Side-chain swaps in a minibinder against beta-lactamase

The surface this binder covers on its target, a bacterial beta-lactamase, is mostly helical, with aromatic and other nonpolar side chains set among charged ones. The binder is a chain of 69 residues with three helices. Every structure and outcome here is an in silico prediction from a model of the interface, and none is measured.

Target sequence: MDDLFAGIAAYDAGDYTKAHEILYPLAAYKRDPEAQFHMGMIYFYGEGVEKDIDKAMEWWKKAMRNGHVDAAYRLSEIATSTKTTF

Starting binder: MPSLSQLSAEERERIMHPPLAAKKKMFRKAEALAREFERKGGKSERAEFLLEIYLKFSRNLEREERRAQ

The predicted pose of the binder on its target:
């Protein structure tokens, strides 16, 4: 998917505003798991948006449910921390 | 927690694409936590979510492990 590739390329280049603009429709409406994973990264690290860990986890839950293994890894990392609760 | 942009390319890569060995170790931790919540005898959204993580993680790890062979 060309739009997905363009969104990821913008993310990797640090153009987080462009990445969000391209990836959000894919994540929200196409339910693309890779786009959803990147939306989680954007909110977890506050990249071009205010940091919002709850929103990041909601995006990663969607990605995991659509088959994204690295989103499951990120959620597991948070869940297995003795200092982190859902 | 430091911004992802403040990390080296190698550090960013490990965060974005954890190696298979790290995923297997994390899966074992997630499994143990999910079983602990079930053993405590409660049904909760947290326990159901941890079980879902464990099951999804398991299937995707099996597929990834076979592809690596």
């Amino acid at each position: 998917m060309d739009d997905l590739f363009a969104g990821i390329a913008a993310y990797d280049a640090g153009d987080y505003t462009k990445a969000h603009e391209i990836l959000y429709p894919l994540a929200a409406y196409k339910r693309d798991p890779e786009a959803q994973f990147h939306m989680g990264m954007i909110y977890f690290y506050g990249e071009g948006v205010e940091k919002d860990i709850d929103k990041a986890m909601e995006w990663w839950k969607k990605a995991m449910r659509n088959g994204h293994v690295d989103a499951a890894y990120r959620l597991s990392e948070i869940a297995t921390s003795t200092k982190t609760t859902f | 927690m430091p911004s992802l942009s403040q990390l080296s390319a190698e550090e960013r890569e490990r965060i974005m694409h954890p190696p298979l060995a790290a995923k297997k170790k994390m899966f074992r931790k997630a499994e143990a936590l999910a079983r602990e919540f079930e053993r405590k005898g409660g049904k909760s959204e947290r326990a159901e979510f941890l079980l879902e993580i464990y099951l999804k993680f398991s299937r995707n790890l099996e597929r990834e492990e076979r592809r690596a062979q």

Each round makes its swaps in the parent sequence, meaning the best binder so far.

What does P18F+R46L do to the starting binder? The pair is predicted to be strongly deleterious. In the parent sequence, loop residue Pro18 rests on the target's Asp70 and Tyr73, while Arg46 in helix 3 grazes target Ala79, Thr84 and Phe86. The variant cannot be placed reliably, and neither swap can be blamed alone.

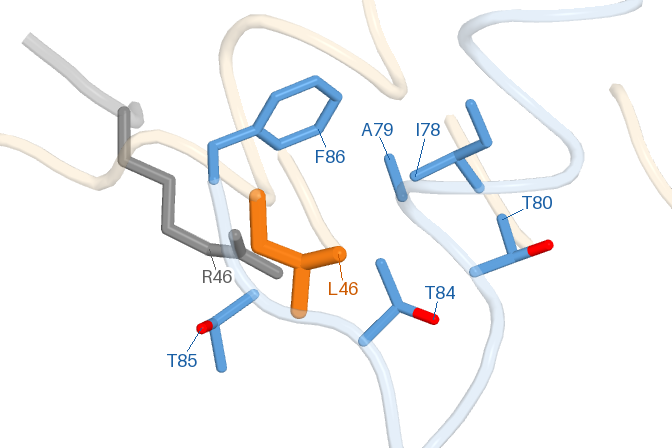
R46L, overlaid on the parent pose near target Ala79, Thr84 and Phe86, with the old side chain gray, the new one orange and target residues blue. Only one of the repeated predictions is pictured each time, with dashes for its possible hydrogen bonds; the text counts only contacts that most of the models share.

How does R46H fare by itself? It underperforms in silico. Histidine is shorter than arginine and mostly uncharged, so it may not reach the target around Ala79, but the variant's position is too uncertain to confirm this.

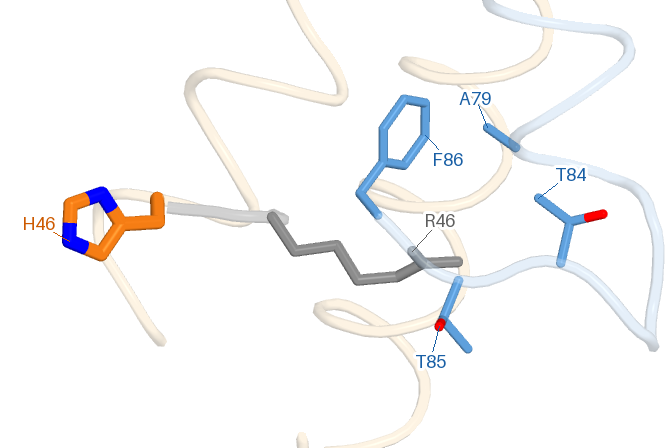
R46H, overlaid on the parent pose beside target Ala79, Thr84 and Phe86.

What comes of G42V+K56P? Predicted affinity increases, and both swaps are carried forward. Binder loop position 42 makes no lasting target contact either way, and position 56 in helix 3 stays against target Met64. Elsewhere, binder Arg46 gains a hydrogen bond to the backbone of target Ala79, binder Phe49 adds target Met57 and Ala79, and binder Met16 loses target Phe37. Helix 3 may sit more snugly, though either swap could be responsible.

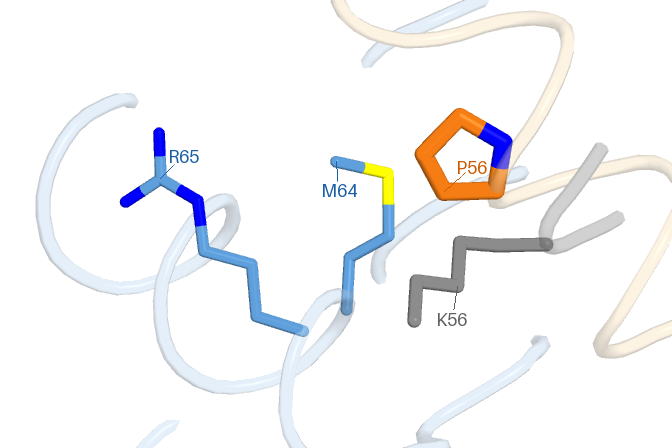
K56P beside target Met64 and Arg65.

Does A22G+E64Q make a difference? The modelled interface deteriorates sharply. The binder's Ala22, in helix 2, only brushes target Tyr73, and its Glu64, in helix 3, lies on target Val69. After the swaps, no dependable arrangement emerges. Glycine may loosen helix 2, but its effect cannot be separated from that of the lost charge.

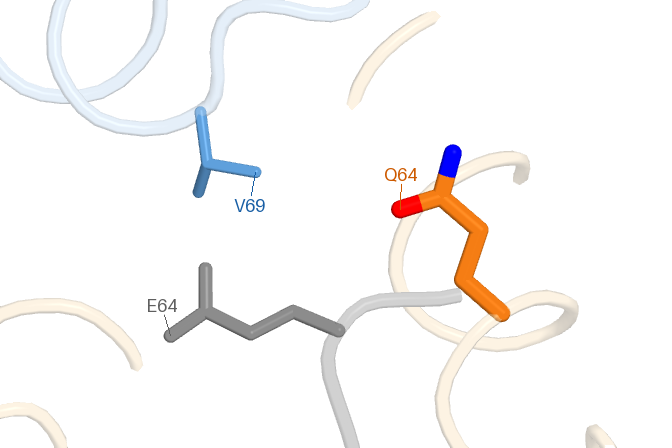
E64Q, superimposed on the parent pose near target Val69.

What about L50Q+E64V, both in helix 3? Together they are expected to hurt badly. The parent sequence sets Leu50 against target Ala79 and Glu64 against target Val69, whereas the variant has no trustworthy placement. A polar amide may suit the alanine's methyl group poorly, although this pair, like the previous one, also removes Glu64.

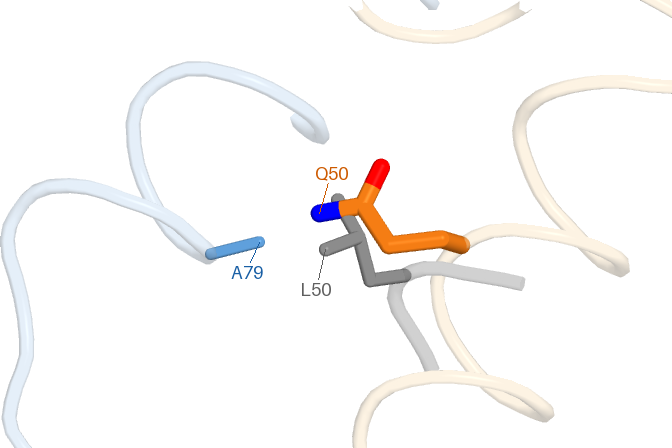
L50Q next to target Ala79.

How does the binder respond to M1N+N60A? The modelled interface improves, making this the parent sequence. Binder Asn1 keeps the methionine's contacts with target Phe44 and Tyr45. In helix 3, Ala60 stays on target Val69 but gives up target Gly67 and a hydrogen bond to the backbone of target Met64. Binder Leu61 takes over from Glu64 against Val69. A more nonpolar cover for that valine may outweigh the lost bond, but neither swap is tested alone.

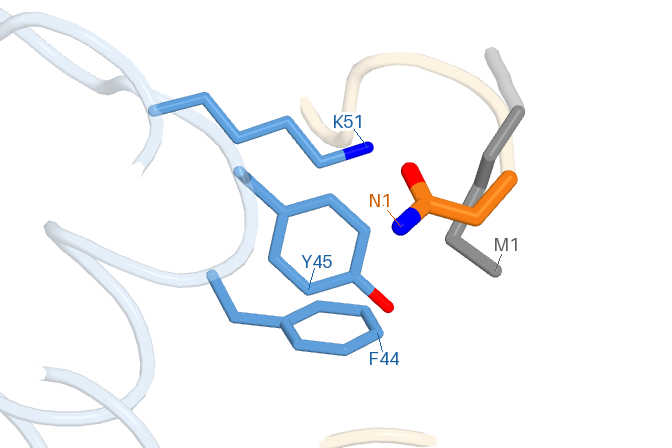
M1N with target Phe44, Tyr45 and Lys51.

What happens when P56K restores the lysine? The swap is predicted to be neutral, so Pro56 stays. Lysine keeps target Met64 and adds target Arg65, while binder Glu52 gains Met64 but loses its salt bridge to target Lys61. Proline seems dispensable in this background, which cautions against crediting it for the earlier gain.

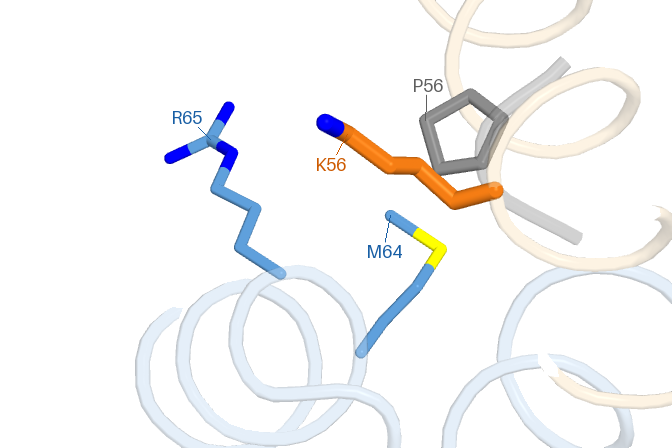
P56K alongside target Met64 and Arg65.

Where does E45N+R46E lead? Predicted affinity decreases. In binder helix 3, position 45 lets go of target Phe86, and Glu46 still touches that ring but lacks arginine's hydrogen bond to the backbone of target Ala79. A carboxylate cannot donate such a bond, which may explain the decline, though the neighbouring swap could contribute.

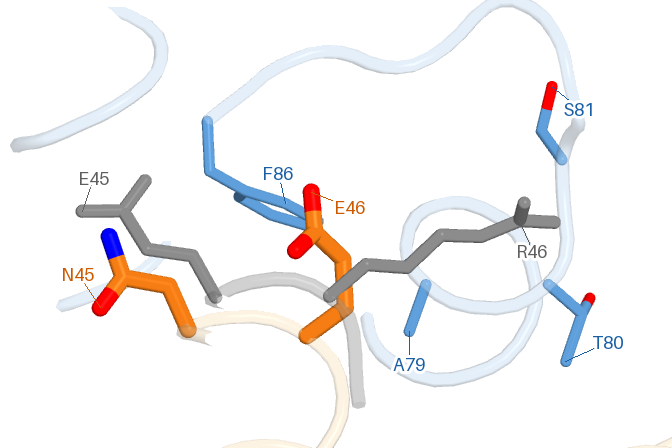
E45N+R46E near target Ala79, Thr80, Ser81 and Phe86.

What is the effect of F49Y+F57V? The variant underperforms in silico by a wide margin. In helix 3, Tyr49 retains most of the phenylalanine's partners, losing target Lys61 and adding a hydrogen bond to the backbone of target Leu75. Binder Phe57 lies across target Val69, Ala72, Tyr73 and Ser76, whereas valine hardly reaches the surface. Losing that broad ring is a plausible cause, but the added hydroxyl at 49 may also carry a cost.

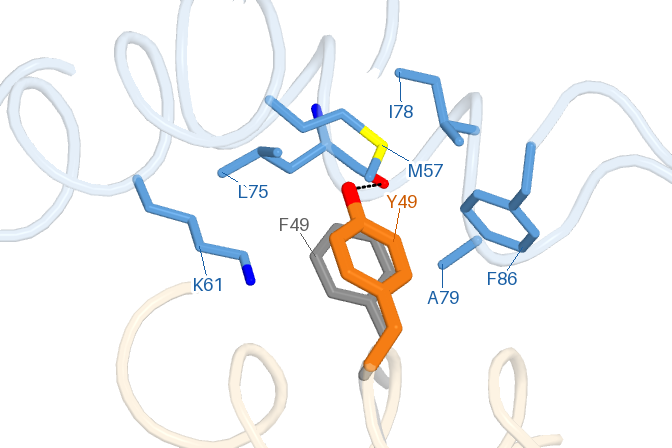
F49Y among target Met57, Lys61, Leu75, Ile78, Ala79 and Phe86.

How does N1Q+L4A play out in the binder's opening loop? It is expected to hurt. Binder Asn1 touches target Phe44 and Tyr45, and binder Leu4 touches target Met41 and Tyr45, but neither replacement holds a steady contact. Binder Leu7 now meets Tyr45, and binder Arg12 bonds with target Tyr11 and Glu47, apparently without making up for the lost packing.

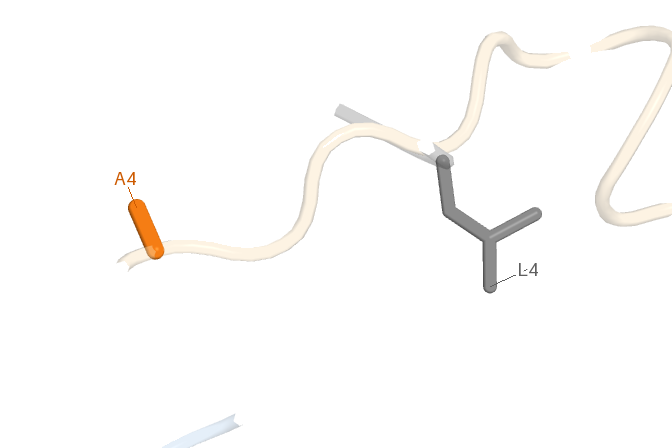
L4A, with the old binder overlaid on the new pose and no target residue near enough to draw.

What follows from P18R+L61K? Predicted affinity decreases steeply. Binder Pro18 sits on target Asp70 and Tyr73, and binder Leu61 on target Val69, but with the swaps the complex has no reliable geometry. Both put long, charged side chains where nonpolar ones fit, and either could be disruptive.

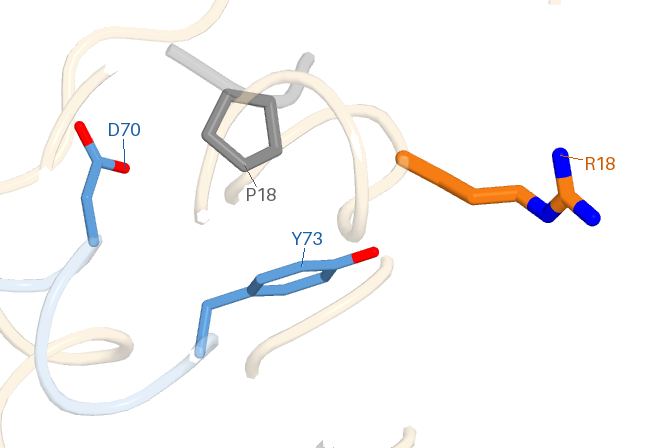
P18R, placed on the parent pose by target Asp70 and Tyr73.

Does R35L matter? Predicted affinity is essentially unchanged, and the swap is not kept. Neither arginine nor leucine at this helix 2 position engages the target consistently, which probably explains the indifference.

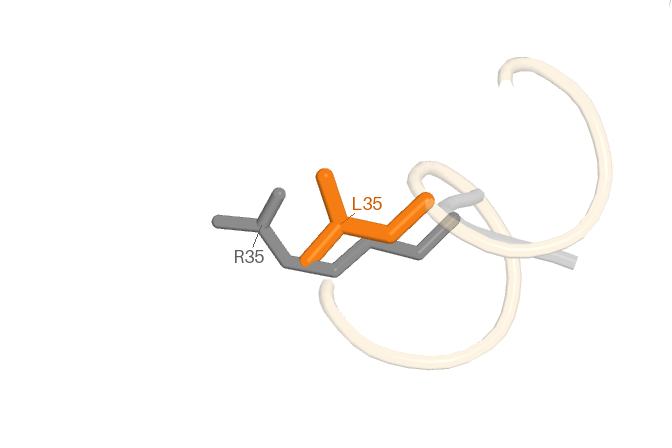
R35L, with no target residue close enough to show.

How does L61M compare with the parent sequence? It is predicted to be deleterious. Methionine meets target Val69 just as leucine does, so the contacts alone offer no explanation. Its more flexible, unbranched chain may fit less firmly.

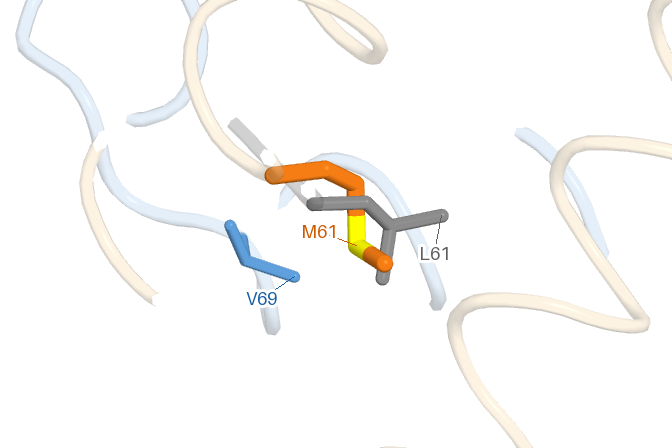
L61M beside target Val69.

And L61I, at the same position? The modelled interface deteriorates. Isoleucine only skims target Val69, where leucine rests fully against it. The two are equal in size but branch at different carbons, so together with the methionine result this suggests that shape matters here.

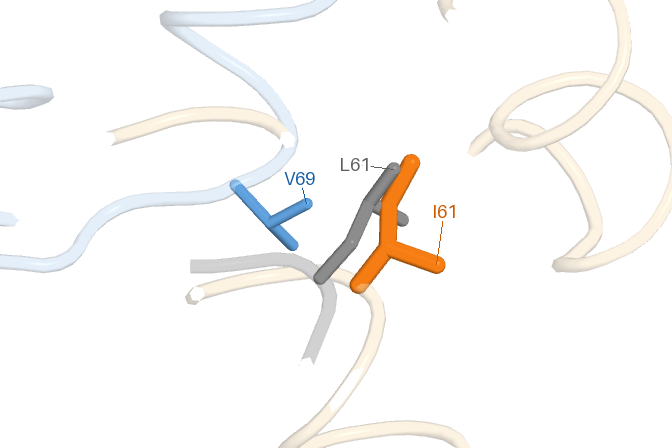
L61I beside target Val69.

What does A30I do in helix 2? It outperforms in silico and joins the parent sequence. Alanine scarcely reaches target Ser76 and Thr80, while isoleucine settles against both, probably filling a gap between the helices. Elsewhere, binder Glu52 gains packing with target Lys61, and binder Ile53 loses Ser76.

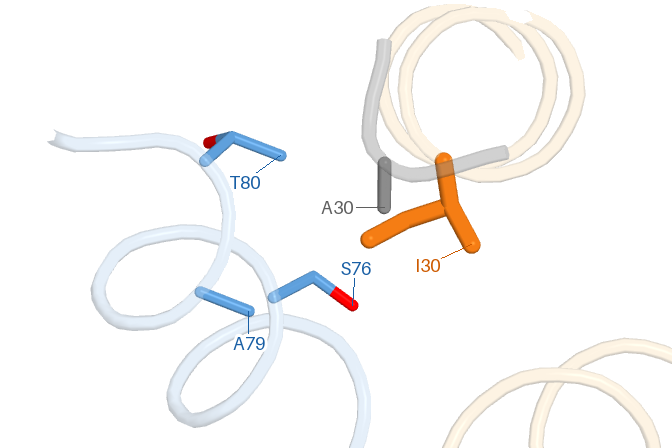
A30I with target Ser76, Ala79 and Thr80.

What if I30F puts a ring there? Predicted affinity decreases. Phenylalanine still contacts target Ser76 and Thr80, and the binder's Ile15 and Leu50 even gain target Met41 and Ala79, respectively. The contacts do not account for the loss, but the space may suit something larger than alanine and smaller than phenylalanine.

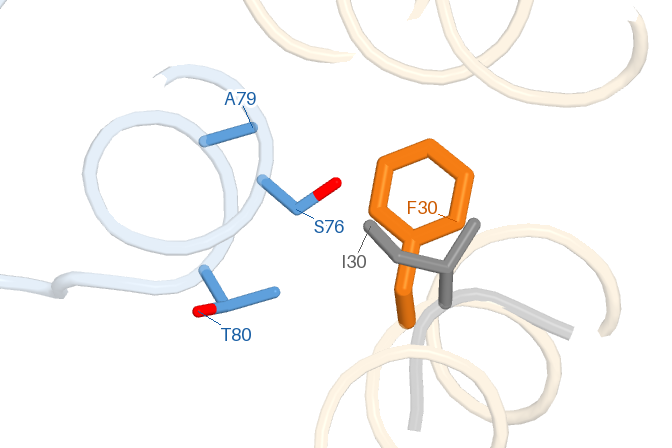
I30F with target Ser76, Ala79 and Thr80.

How does N1S+P56N turn out? The pair is predicted to be neutral, and the parent sequence stands. Binder Asn1 by now forms a hydrogen bond with target Lys51, which serine only brushes. Asn56 keeps proline's contact with target Met64, and binder Glu52 trades target Lys61, salt bridge included, for Met64. These changes may be minor or may offset one another.

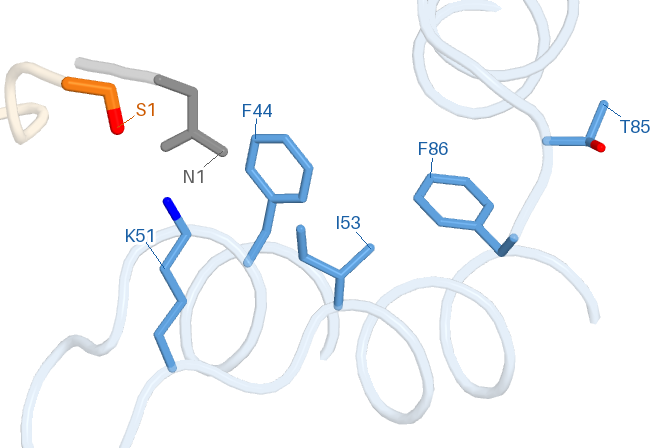
N1S near target residues including Phe44 and Lys51.

What results from S3P+M26L? The modelled interface holds about level, and neither swap is adopted. Binder loop position 3 grazes target Tyr45 either way, and Leu26 in helix 2 covers target Tyr73, Ser76 and Glu77 as methionine does, suggesting that either nonpolar chain serves. Binder Asn1 loses its hydrogen bond to target Lys51 at no evident cost.

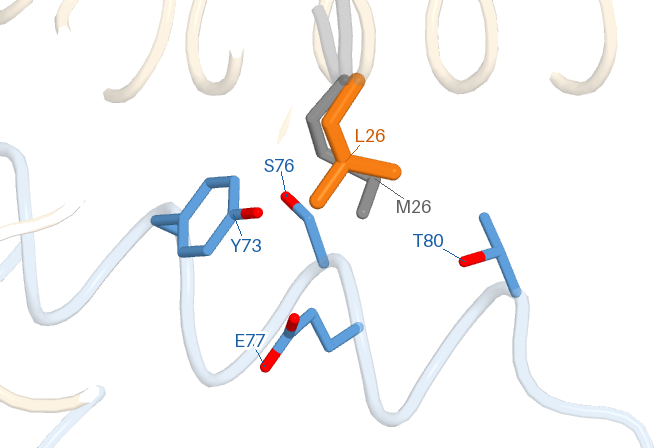
M26L against target Tyr73, Ser76, Glu77 and Thr80.

Which design ranks highest overall? It carries M1N+A30I+G42V+K56P+N60A, far outperforms the starting binder in silico, and has a confidently predicted interface.

Its sequence: NPSLSQLSAEERERIMHPPLAAKKKMFRKIEALAREFERKGVKSERAEFLLEIYLPFSRALEREERRAQ

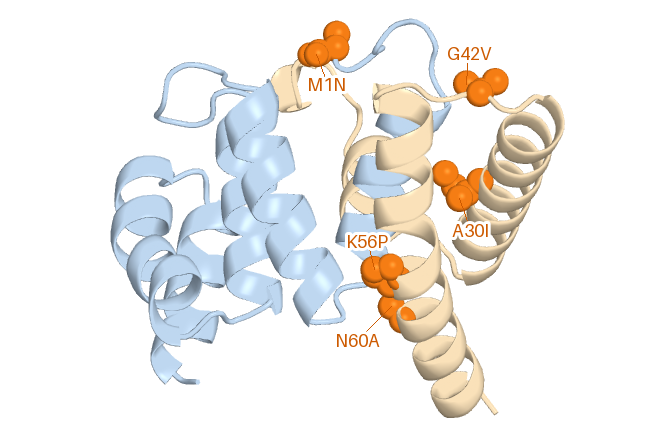
The whole final complex, with the target pale blue, the binder pale orange and side chains that differ from the start as orange spheres.

What does this target want from a binder? The predictions favor well-fitted nonpolar packing along the target stretch from Val69 to Thr80. On the binder, that means Phe49 against target Leu75, Ile78 and Ala79, Phe57 over target Val69, Ala72 and Tyr73, and methionine or leucine at 26. Single swaps support isoleucine at 30, leucine at 61 and arginine at 46, which can donate a hydrogen bond to the target backbone. Binder Leu4, Met16, Pro18, Ile53 and Ala60 extend the packing, and salt bridges link binder Lys23 to target Asp70 and binder Glu52 to target Lys61 and Arg65, though none of these is tested alone.

Binder positions 3, 35 and 56 appear tolerant of the residues tried. The predictions disfavor phenylalanine at 30, methionine or isoleucine at 61, and replacing Arg46. On the less certain evidence of paired swaps, they also argue against shrinking Leu4 or Phe57, replacing Pro18, putting glycine at 22 or making position 50 polar.